Designing a minibinder against UPF0102 protein HY845_03600

The target is UPF0102 protein HY845_03600 from Candidatus Berkelbacteria: MTKVRKSLGRVGETLAAKLLQKKGHQILALNLRSKLGEIDILSKEGRTIVVTEVKTKTSDFFGAAIEMITPVKQRKLVLLTHHLQAQYKTNNVRIDVVAVDNAGSEPRLTHHKGVIEYHG

The starting binder has 75 residues: QESQNDIPFNGIEEYEKKLEKLKKKGSPEAEILELNIKAIKAARKGLVTGDEKLFKKAIKLAKKALKLMKKYEAQ

Backbone model:
Amino acid sequence: MTKVRKSLGRVGETLAAKLLQKKGHQILALNLRSKLGEIDILSKEGRTIVVTEVKTKTSDFFGAAIEMITPVKQRKLVLLTHHLQAQYKTNNVRIDVVAVDNAGSEPRLTHHKGVIEYHG
Amino acid sequence: QESQNDIPFNGIEEYEKKLEKLKKKGSPEAEILELNIKAIKAARKGLVTGDEKLFKKAIKLAKKALKLMKKYEAQ
């Protein structure tokens, strides 16, 4: 059932894109694949290029949203920000997380803005 | 709204190929995956068009797929 469960995650990613769109983001791509890895959502908020990771919330974990992203993925996302800065000719790149909770009658999405900072 | 028609979507073709393989095997996963593919398509069309009814359809289909998946995992 692993591949079936992954396909459900694609719905969650599209719902997260809708959430960002309502918040004024222009959606540039979903599930963008590159040599440096896969980006769940690439968007633009004003002049800022935003990379959003979409994660299914598994518990009421108390902690920073950055802990929803593995250290390996965090390193890859930082490398991706450097390439995005060059590609879009901007220093304004941000990494967000959207947590998807499927426990209720409708999916509940929580947007964590700016979970990975440059130099931090 | 027309600028959103240029949103690249990835991955749906690989799920459709997997569905054909699962159907040939008679796998119960085929029904579940087919519902999820329909849900993905509805959600992506909703994103492009701004039609909220398509997102509601996508959520309903995804919930049906999840319920069916839990039923088969319990067997």
């Amino acid at each position: 059932m692993t591949k079936v469960r992954k396909s459900l995650g694609r719905v969650g990613e599209t719902l997260a894109a809708k959430l960002l769109q309502k918040k004024g983001h222009q959606i540039l791509a979903l599930n963008l694949r590159s040599k440096l890895g896969e980006i769940d959502i690439l968007s633009k908020e004003g002049r800022t290029i935003v990379v959003t990771e979409v994660k299914t919330k598994t518990s009421d974990f108390f902690g920073a949203a950055i802990e929803m992203i593995t250290p390996v993925k965090q390193r890859k996302l930082v490398l991706l920000t450097h390439h995005l800065q060059a590609q879009y000719k901007t220093n304004n790149v941000r990494i967000d997380v959207v947590a998807v909770d499927n426990a209720g009658s409708e999916p509940r999405l929580t947007h964590h803005k700016g979970v990975i900072e440059y130099h931090g | 709204q027309e600028s959103q028609n240029d949103i690249p979507f990835n991955g749906i073709e690989e799920y459709e190929k997997k569905l054909e393989k699962l159907k040939k095997k008679g796998s119960p996963e085929a029904e579940i995956l087919e519902l999820n593919i329909k849900a993905i398509k509805a959600a992506r069309k909703g994103l492009v068009t701004g039609d909220e009814k398509l997102f509601k359809k996508a959520i309903k289909l995804a919930k049906k797929a999840l319920k069916l998946m839990k039923k088969y995992e319990a067997q």

The site follows a target helix from Lys3 to Lys22, where nonpolar Val4, Leu8, Val11 and Leu15 lie among positively charged side chains. It extends to a target strand at Gln26 to Leu30, the adjoining Asn31, and a loop at Asn102 to Pro107. The binder meets it with an opening loop and three helices.

All structures and binding effects here are computed, not measured. Each variant is made from, and compared with, the parent sequence, meaning the best design so far. Edits always refer to the binder.

In which direction does Asn10Pro/Ile40Leu/Arg44Ile push binding?

Upward, by prediction, and this variant becomes the parent sequence. In the binder's opening loop, Pro10 gives up a hydrogen bond to the backbone of target Asn31. On its second helix, Ile44 loses another to the same residue, while position 40 shifts from target Ser7 and Arg10 to Arg10 and Val11. Leucine against valine is a plausible nonpolar gain, though no edit can be credited separately.

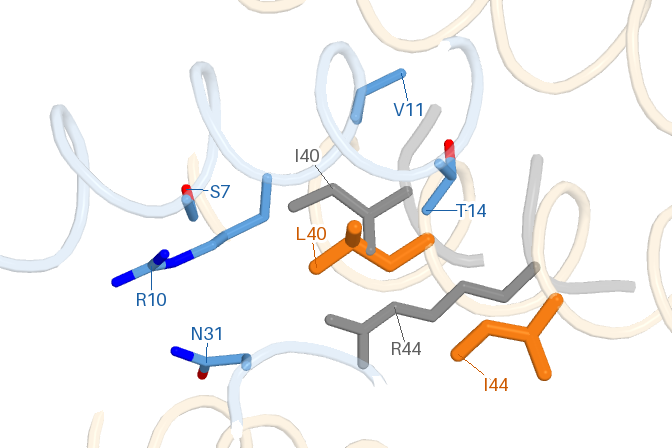
Ile40Leu and Arg44Ile near target Arg10, Val11 and Asn31, with old side chains gray, new ones orange and target residues blue. In every panel, a dashed line is a polar contact in that particular model; some don't hold up in repeat predictions, and the text doesn't count them.

Is the Leu40Tyr/Glu52Leu/Lys63Arg variant worse at binding than the parent sequence?

Yes, it is predicted to be far worse, and it is dropped. It cannot be placed reliably on the target, so only the old contacts offer clues. Tyrosine may be too bulky where binder Leu40 meets target Arg10 and Val11, and leucine cannot keep the salt bridge from binder Glu52 to target Lys18. Replacing binder Lys63 may also disturb its hydrogen bond to the backbone of target Ser105.

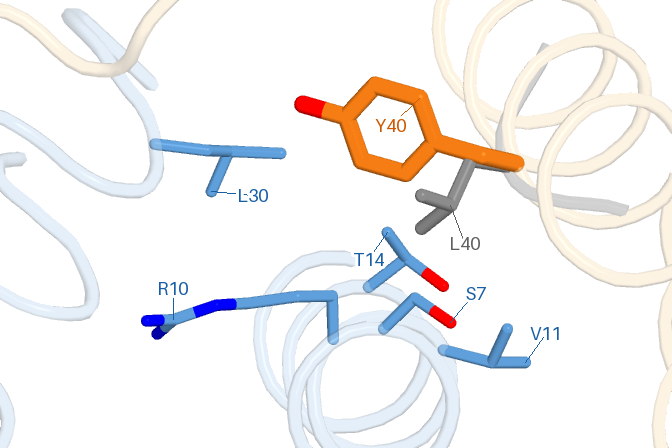
Leu40Tyr, overlaid on the parent's pose, near target Arg10, Val11 and Thr14.

Does the Gln4Asn/Glu29Arg/Leu40Asn/Glu73Arg variant outperform the parent sequence?

No, its predicted binding falls far short, with no dependable placement, and the parent stays. Binder Glu73 pairs with target Arg5, so arginine there would turn attraction into repulsion. Binder Arg29 adds more positive charge near the target's basic helix, and Asn40 puts a polar group where leucine covered target Val11. Any of these could contribute.

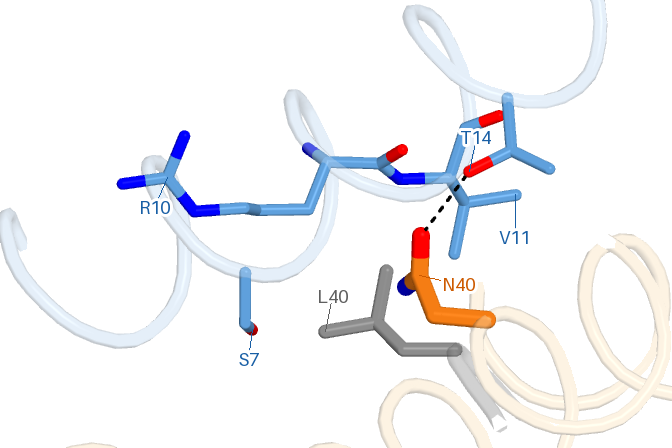
Leu40Asn near target Ser7, Arg10, Val11 and Thr14.

Is Pro8Ala/Glu52Gln/Glu73Ala a gain or a loss for binding?

A large predicted loss, so it is discarded. The bound arrangement is uncertain, but two edits remove charges from the binder's third helix that formed salt bridges with target Lys18 and Arg5. That seems a likelier cause than Pro8Ala, since binder Pro8 bonds to target Leu30 through backbone atoms that alanine also has.

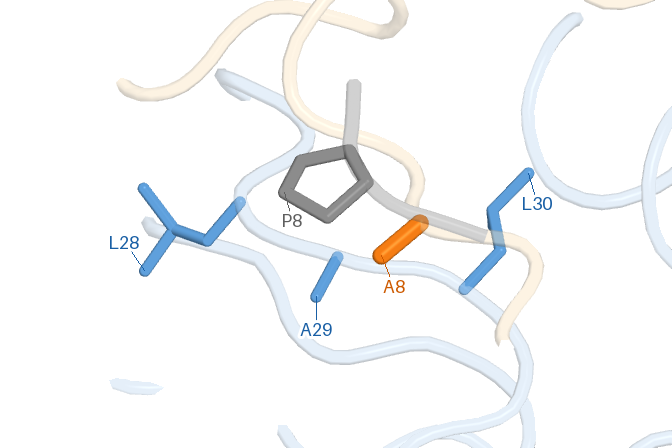
Pro8Ala, overlaid on the parent's pose, beside target Leu28, Ala29 and Leu30.

Does Asp6Asn/Pro8Lys/Pro10Asn/Tyr72Glu weaken or strengthen the association?

It weakens it in the model and is not kept. Binder Lys8 retains the backbone bond to target Leu30, Asn10 restores hydrogen bonding to target Asn31, and Asn6 only grazes target Leu28. Binder Glu72, however, loses the tyrosine's packing against target Met1. That loss, or a floppier loop without two prolines, may outweigh the added bonds.

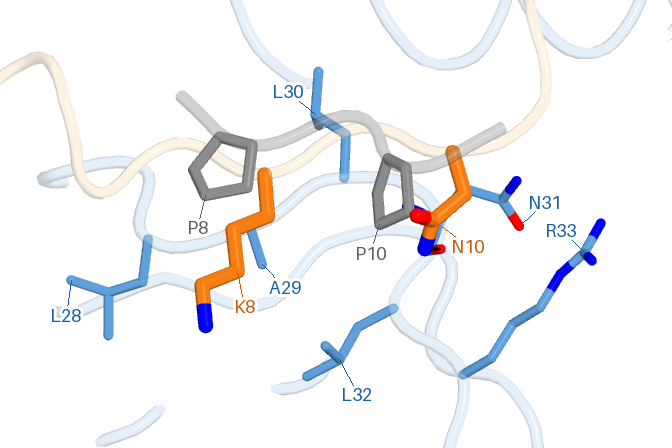
Pro8Lys and Pro10Asn along target Leu28 to Arg33.

With Gln4His/Ile7Leu/Leu40Val, is binding tightened or loosened?

Neither, by prediction, so the parent stands. Binder His4 gains a hydrogen bond to the backbone of target Ile27, while binder Leu7 loses contact with that residue. Binder Val40 still rests against target Arg10 and Val11, suggesting that a smaller aliphatic side chain can serve there.

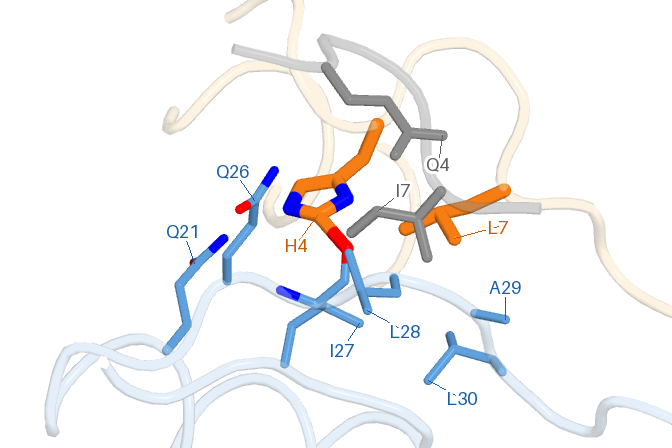
Ile7Leu and Gln4His near target Gln21 and Gln26 to Leu30.

Which way does Gln1Asn/Lys18Glu/Phe55Ile move binding?

Upward in the model, and all three edits carry forward. On the binder's first helix, Glu18 reaches target Lys3, where lysine made no lasting contact, so opposite charges may help. Binder Ile55 keeps the phenylalanine's contact with target Lys18 but loses target Leu15, and binder position 1 stays off the interface. Their separate contributions are unknown.

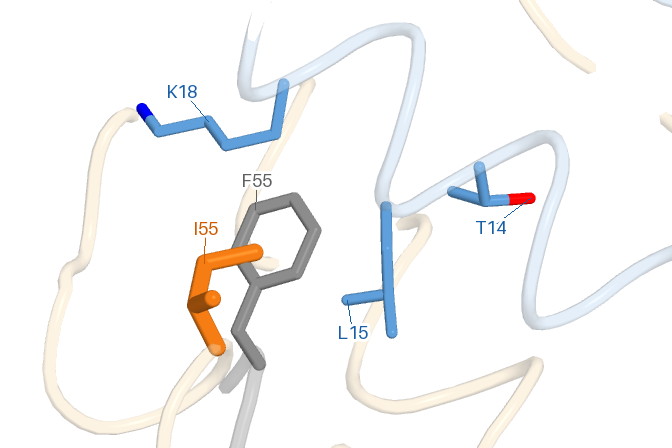
Phe55Ile near target Thr14, Leu15 and Lys18.

Is the Ala62Leu variant worse at binding than the parent sequence?

No, it is predicted to be better, and it becomes the parent. On the binder's third helix, alanine hardly reaches target Val11 and Pro107, whereas leucine settles against both and against target Leu8. This lone edit earns the credit, probably by filling a nonpolar space between the target's helix and loop. Nearby, binder Lys63 gains a salt bridge to target Glu106.

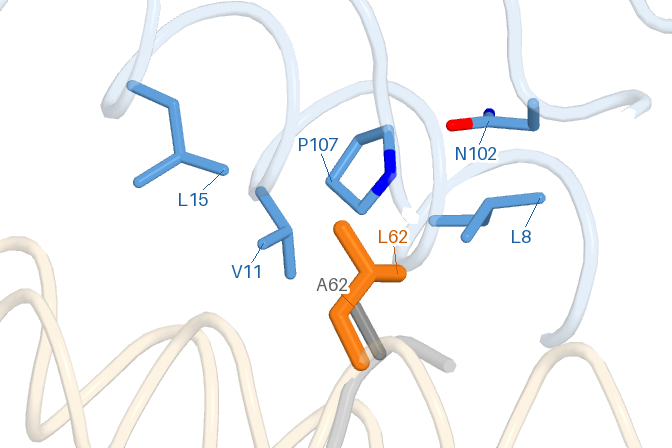
Ala62Leu among target Leu8, Val11, Leu15 and Pro107.

Is it fair to say that Leu47Tyr/Gly50Ala/Leu62Met outperforms the parent sequence?

No, it is computed to underperform and is set aside. Binder Tyr47 still lies against target Ala17, Lys18 and Gln21, and binder Ala50 remains marginal. Binder Met62 trades target Pro107 for Gly12 and Val100, while the salt bridge from binder Glu52 to target Lys18 disappears. The new side chains may unsettle the surrounding fit.

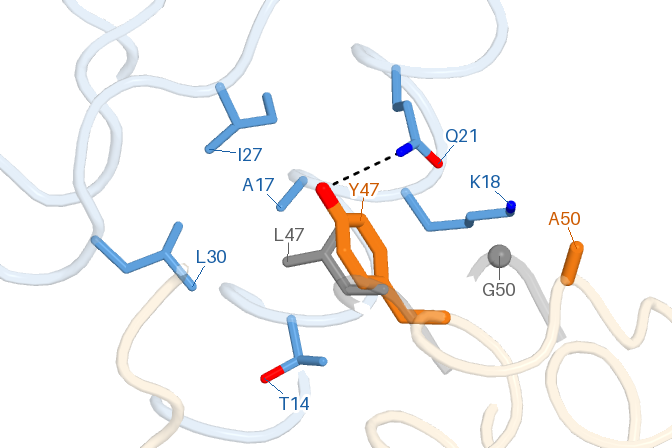
Leu47Tyr and Gly50Ala near target Ala17, Lys18 and Gln21.

Does Pro8Lys amount to a gain or a loss?

The prediction is a wash, and the parent is unchanged. Proline in the binder's loop rests on target Ala29, whereas lysine only brushes target Leu30. The proline ring appears dispensable here, but lysine alone brings no evident benefit.

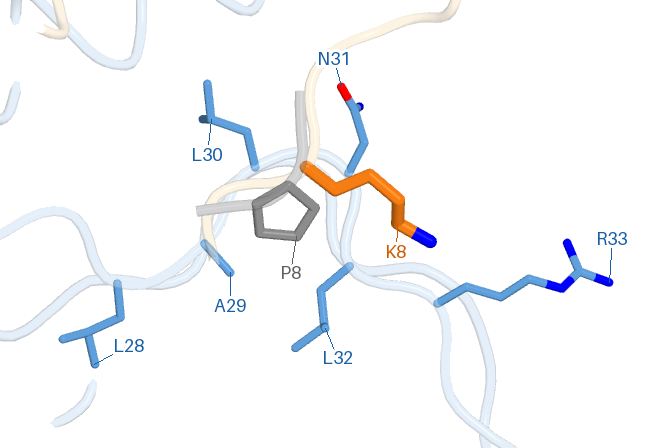
Pro8Lys along target Leu28 to Arg33.

Does Ser3Pro/Pro8Lys/Lys25Ala/Ile44Gln weaken or strengthen the association?

It is predicted to strengthen it, giving a new parent sequence. Binder Lys8 now lies against target Ala29 and makes backbone hydrogen bonds with target Leu28 and Leu30. Unlike proline, lysine has a backbone NH to offer a strand edge. Yet Pro8Lys alone is neutral, so the other edits seem to matter. Their contacts do not show how: binder Pro3 and Ala25 stay off the target, and Gln44 only skims target Thr14.

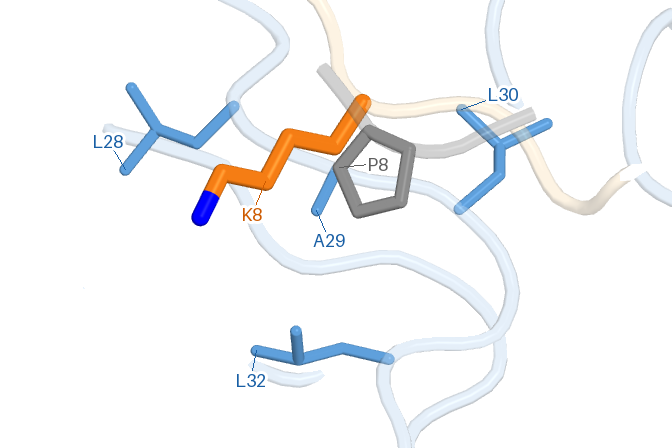
Pro8Lys beside target Leu28, Ala29, Leu30 and Leu32.

With Leu66Val, does binding tighten or loosen?

Seemingly neither in the model, so leucine stays. On the binder's third helix, the shorter valine keeps target Asn102 but no longer reaches target Leu8. Binder Asn36 picks up contact with that leucine, which may compensate.

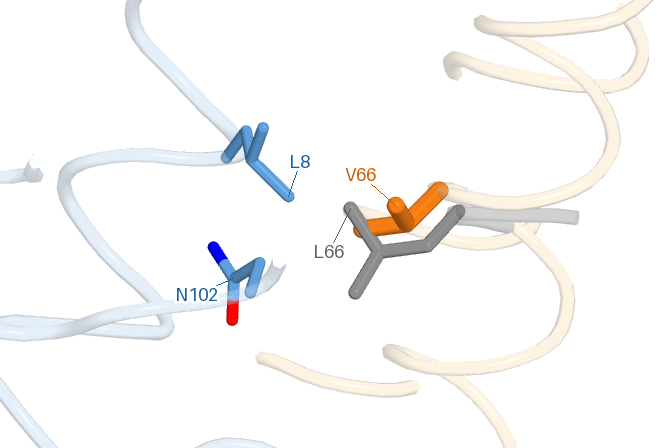
Leu66Val near target Leu8 and Asn102.

In which direction does Gln4Asn push binding?

Nowhere; predicted binding stays put, as does the parent. Binder Gln4 hydrogen-bonds to the backbone of target Ile27, while asparagine, one carbon shorter, makes no lasting contact. This bond near the binder's tip apparently contributes little.

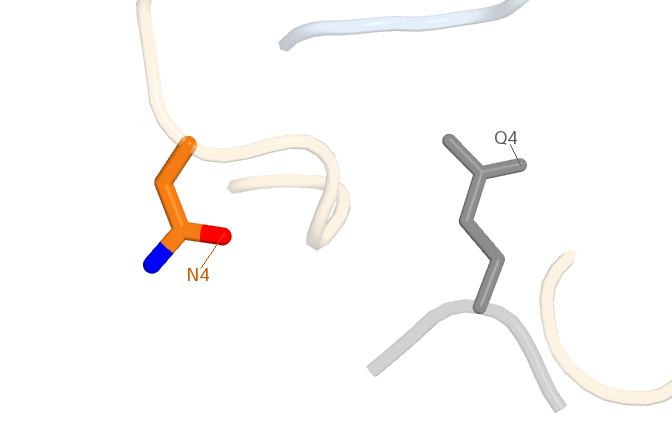
Gln4Asn, with the old binder overlaid on the new pose and no target residue close enough to draw.

Is the Glu14Ala/Glu29Met/Leu40Phe/Leu62Asp variant worse at binding than the parent sequence?

Yes, far worse by prediction, with no reliable bound arrangement, and it is dropped. Binder Asp62 would bury a charge among target Leu8, Val11 and Pro107, and binder Phe40 may crowd target Arg10 and Val11. The binder glutamates that touched target Lys3 and Val4 are also gone, so the cause cannot be pinned to one edit.

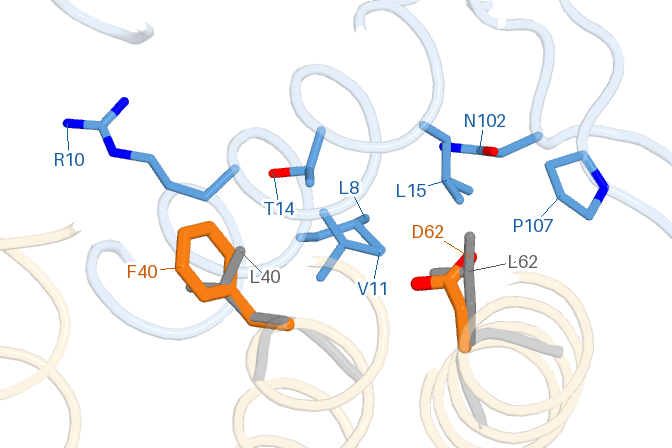
Leu40Phe and Leu62Asp, overlaid on the parent's pose, near target Leu8, Arg10, Val11 and Pro107.

Does Phe9Gln/Glu18Ile/Ala39Ser/Leu40Gln outperform the parent sequence?

No, it is expected to bind less well and is not adopted. Binder Gln9 loses most of the phenylalanine's contact with target Leu30, and binder Ile18 meets target Lys3 without a complementary charge. Binder Ser39 and Gln40 both set polar groups against target Val11. The glutamine at 40 gains a hydrogen bond to target Thr14, which may not repay the cost of shedding water.

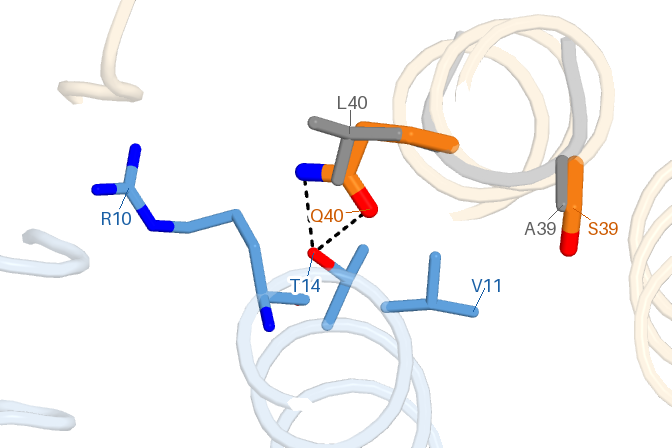
Leu40Gln and Ala39Ser near target Arg10, Val11 and Thr14.

Would Lys70Leu be a gain or a loss for binding?

Neither, as computed, and lysine is retained. Near the end of the binder's third helix, Lys70 hydrogen-bonds to the backbone of target Asn102, Ala103 and Gly104, while leucine makes no persistent contact. Water may satisfy those backbone groups about as well as lysine does.

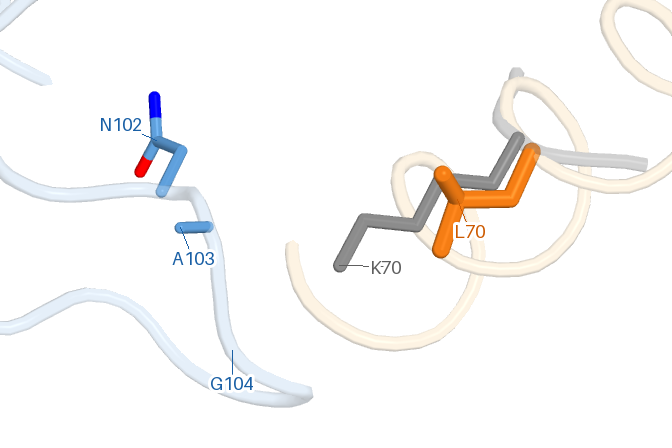
Lys70Leu near target Asn102, Ala103 and Gly104.

Does Gln4Met/Leu47Phe/Leu62Ile/Leu66Met weaken or strengthen the association?

It weakens the modelled association, so the parent holds. Binder Met4 loses the hydrogen bond to target Ile27, which binder Phe47 now touches. Binder Ile62 keeps the same partners, and Met66 trades target Leu8 for Glu106 and Pro107. Binder Lys8 also loses its backbone bond to target Leu30. The ring at 47 may disturb the neighboring loop, but no edit is isolated.

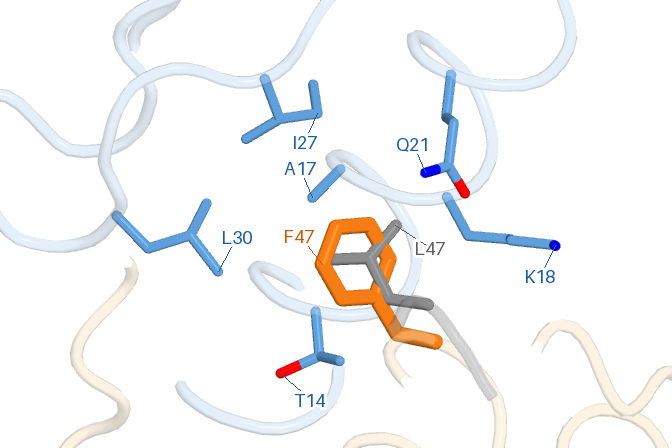
Leu47Phe near target Ala17, Lys18, Gln21 and Ile27.

Which design is best overall?

It is the one carrying Gln1Asn/Ser3Pro/Pro8Lys/Asn10Pro/Lys18Glu/Lys25Ala/Ile40Leu/Arg44Gln/Phe55Ile/Ala62Leu. It has a confidently modelled interface and is predicted to bind far better than the start.

Its sequence is: NEPQNDIKFPGIEEYEKELEKLKKAGSPEAEILELNIKALKAAQKGLVTGDEKLIKKAIKLLKKALKLMKKYEAQ

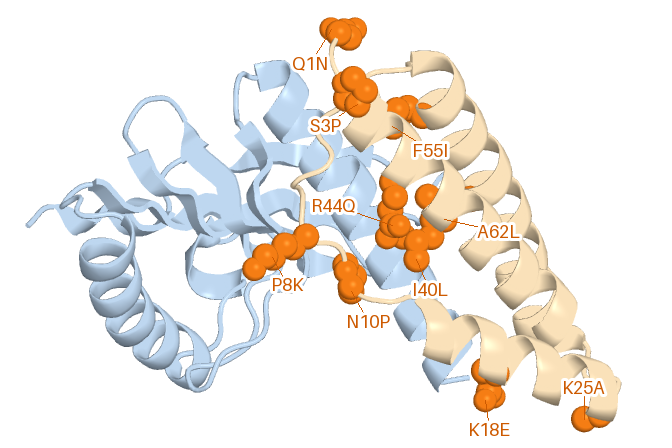
The final complex, with the target pale blue, the binder pale orange and side chains that differ from the start as orange spheres.

What does this target want from a binder?

The predictions favor aliphatic packing along the target helix. The clearest case is binder Leu62, against target Leu8, Val11 and Pro107. They also favor leucine, or perhaps valine, at binder position 40 over target Arg10 and Val11, and leucine at 47 beside target Ala17, Lys18 and Gln21.

Around that core, they favor binder glutamates at 52, 73 and possibly 18, facing target Lys18 and Lys22, Arg5, and Lys3 respectively. The best design also pairs the backbone of binder position 8 with the target strand, whereas side-chain hydrogen bonds from binder positions 4 and 70 appear optional.

The changes to avoid are inferred from combined edits and are therefore less certain. In the binder, the predictions disfavor aromatic or polar residues at 40, aromatic rings at 47, replacing Leu62, especially with a negative charge, and removing the acids at 52 and 73.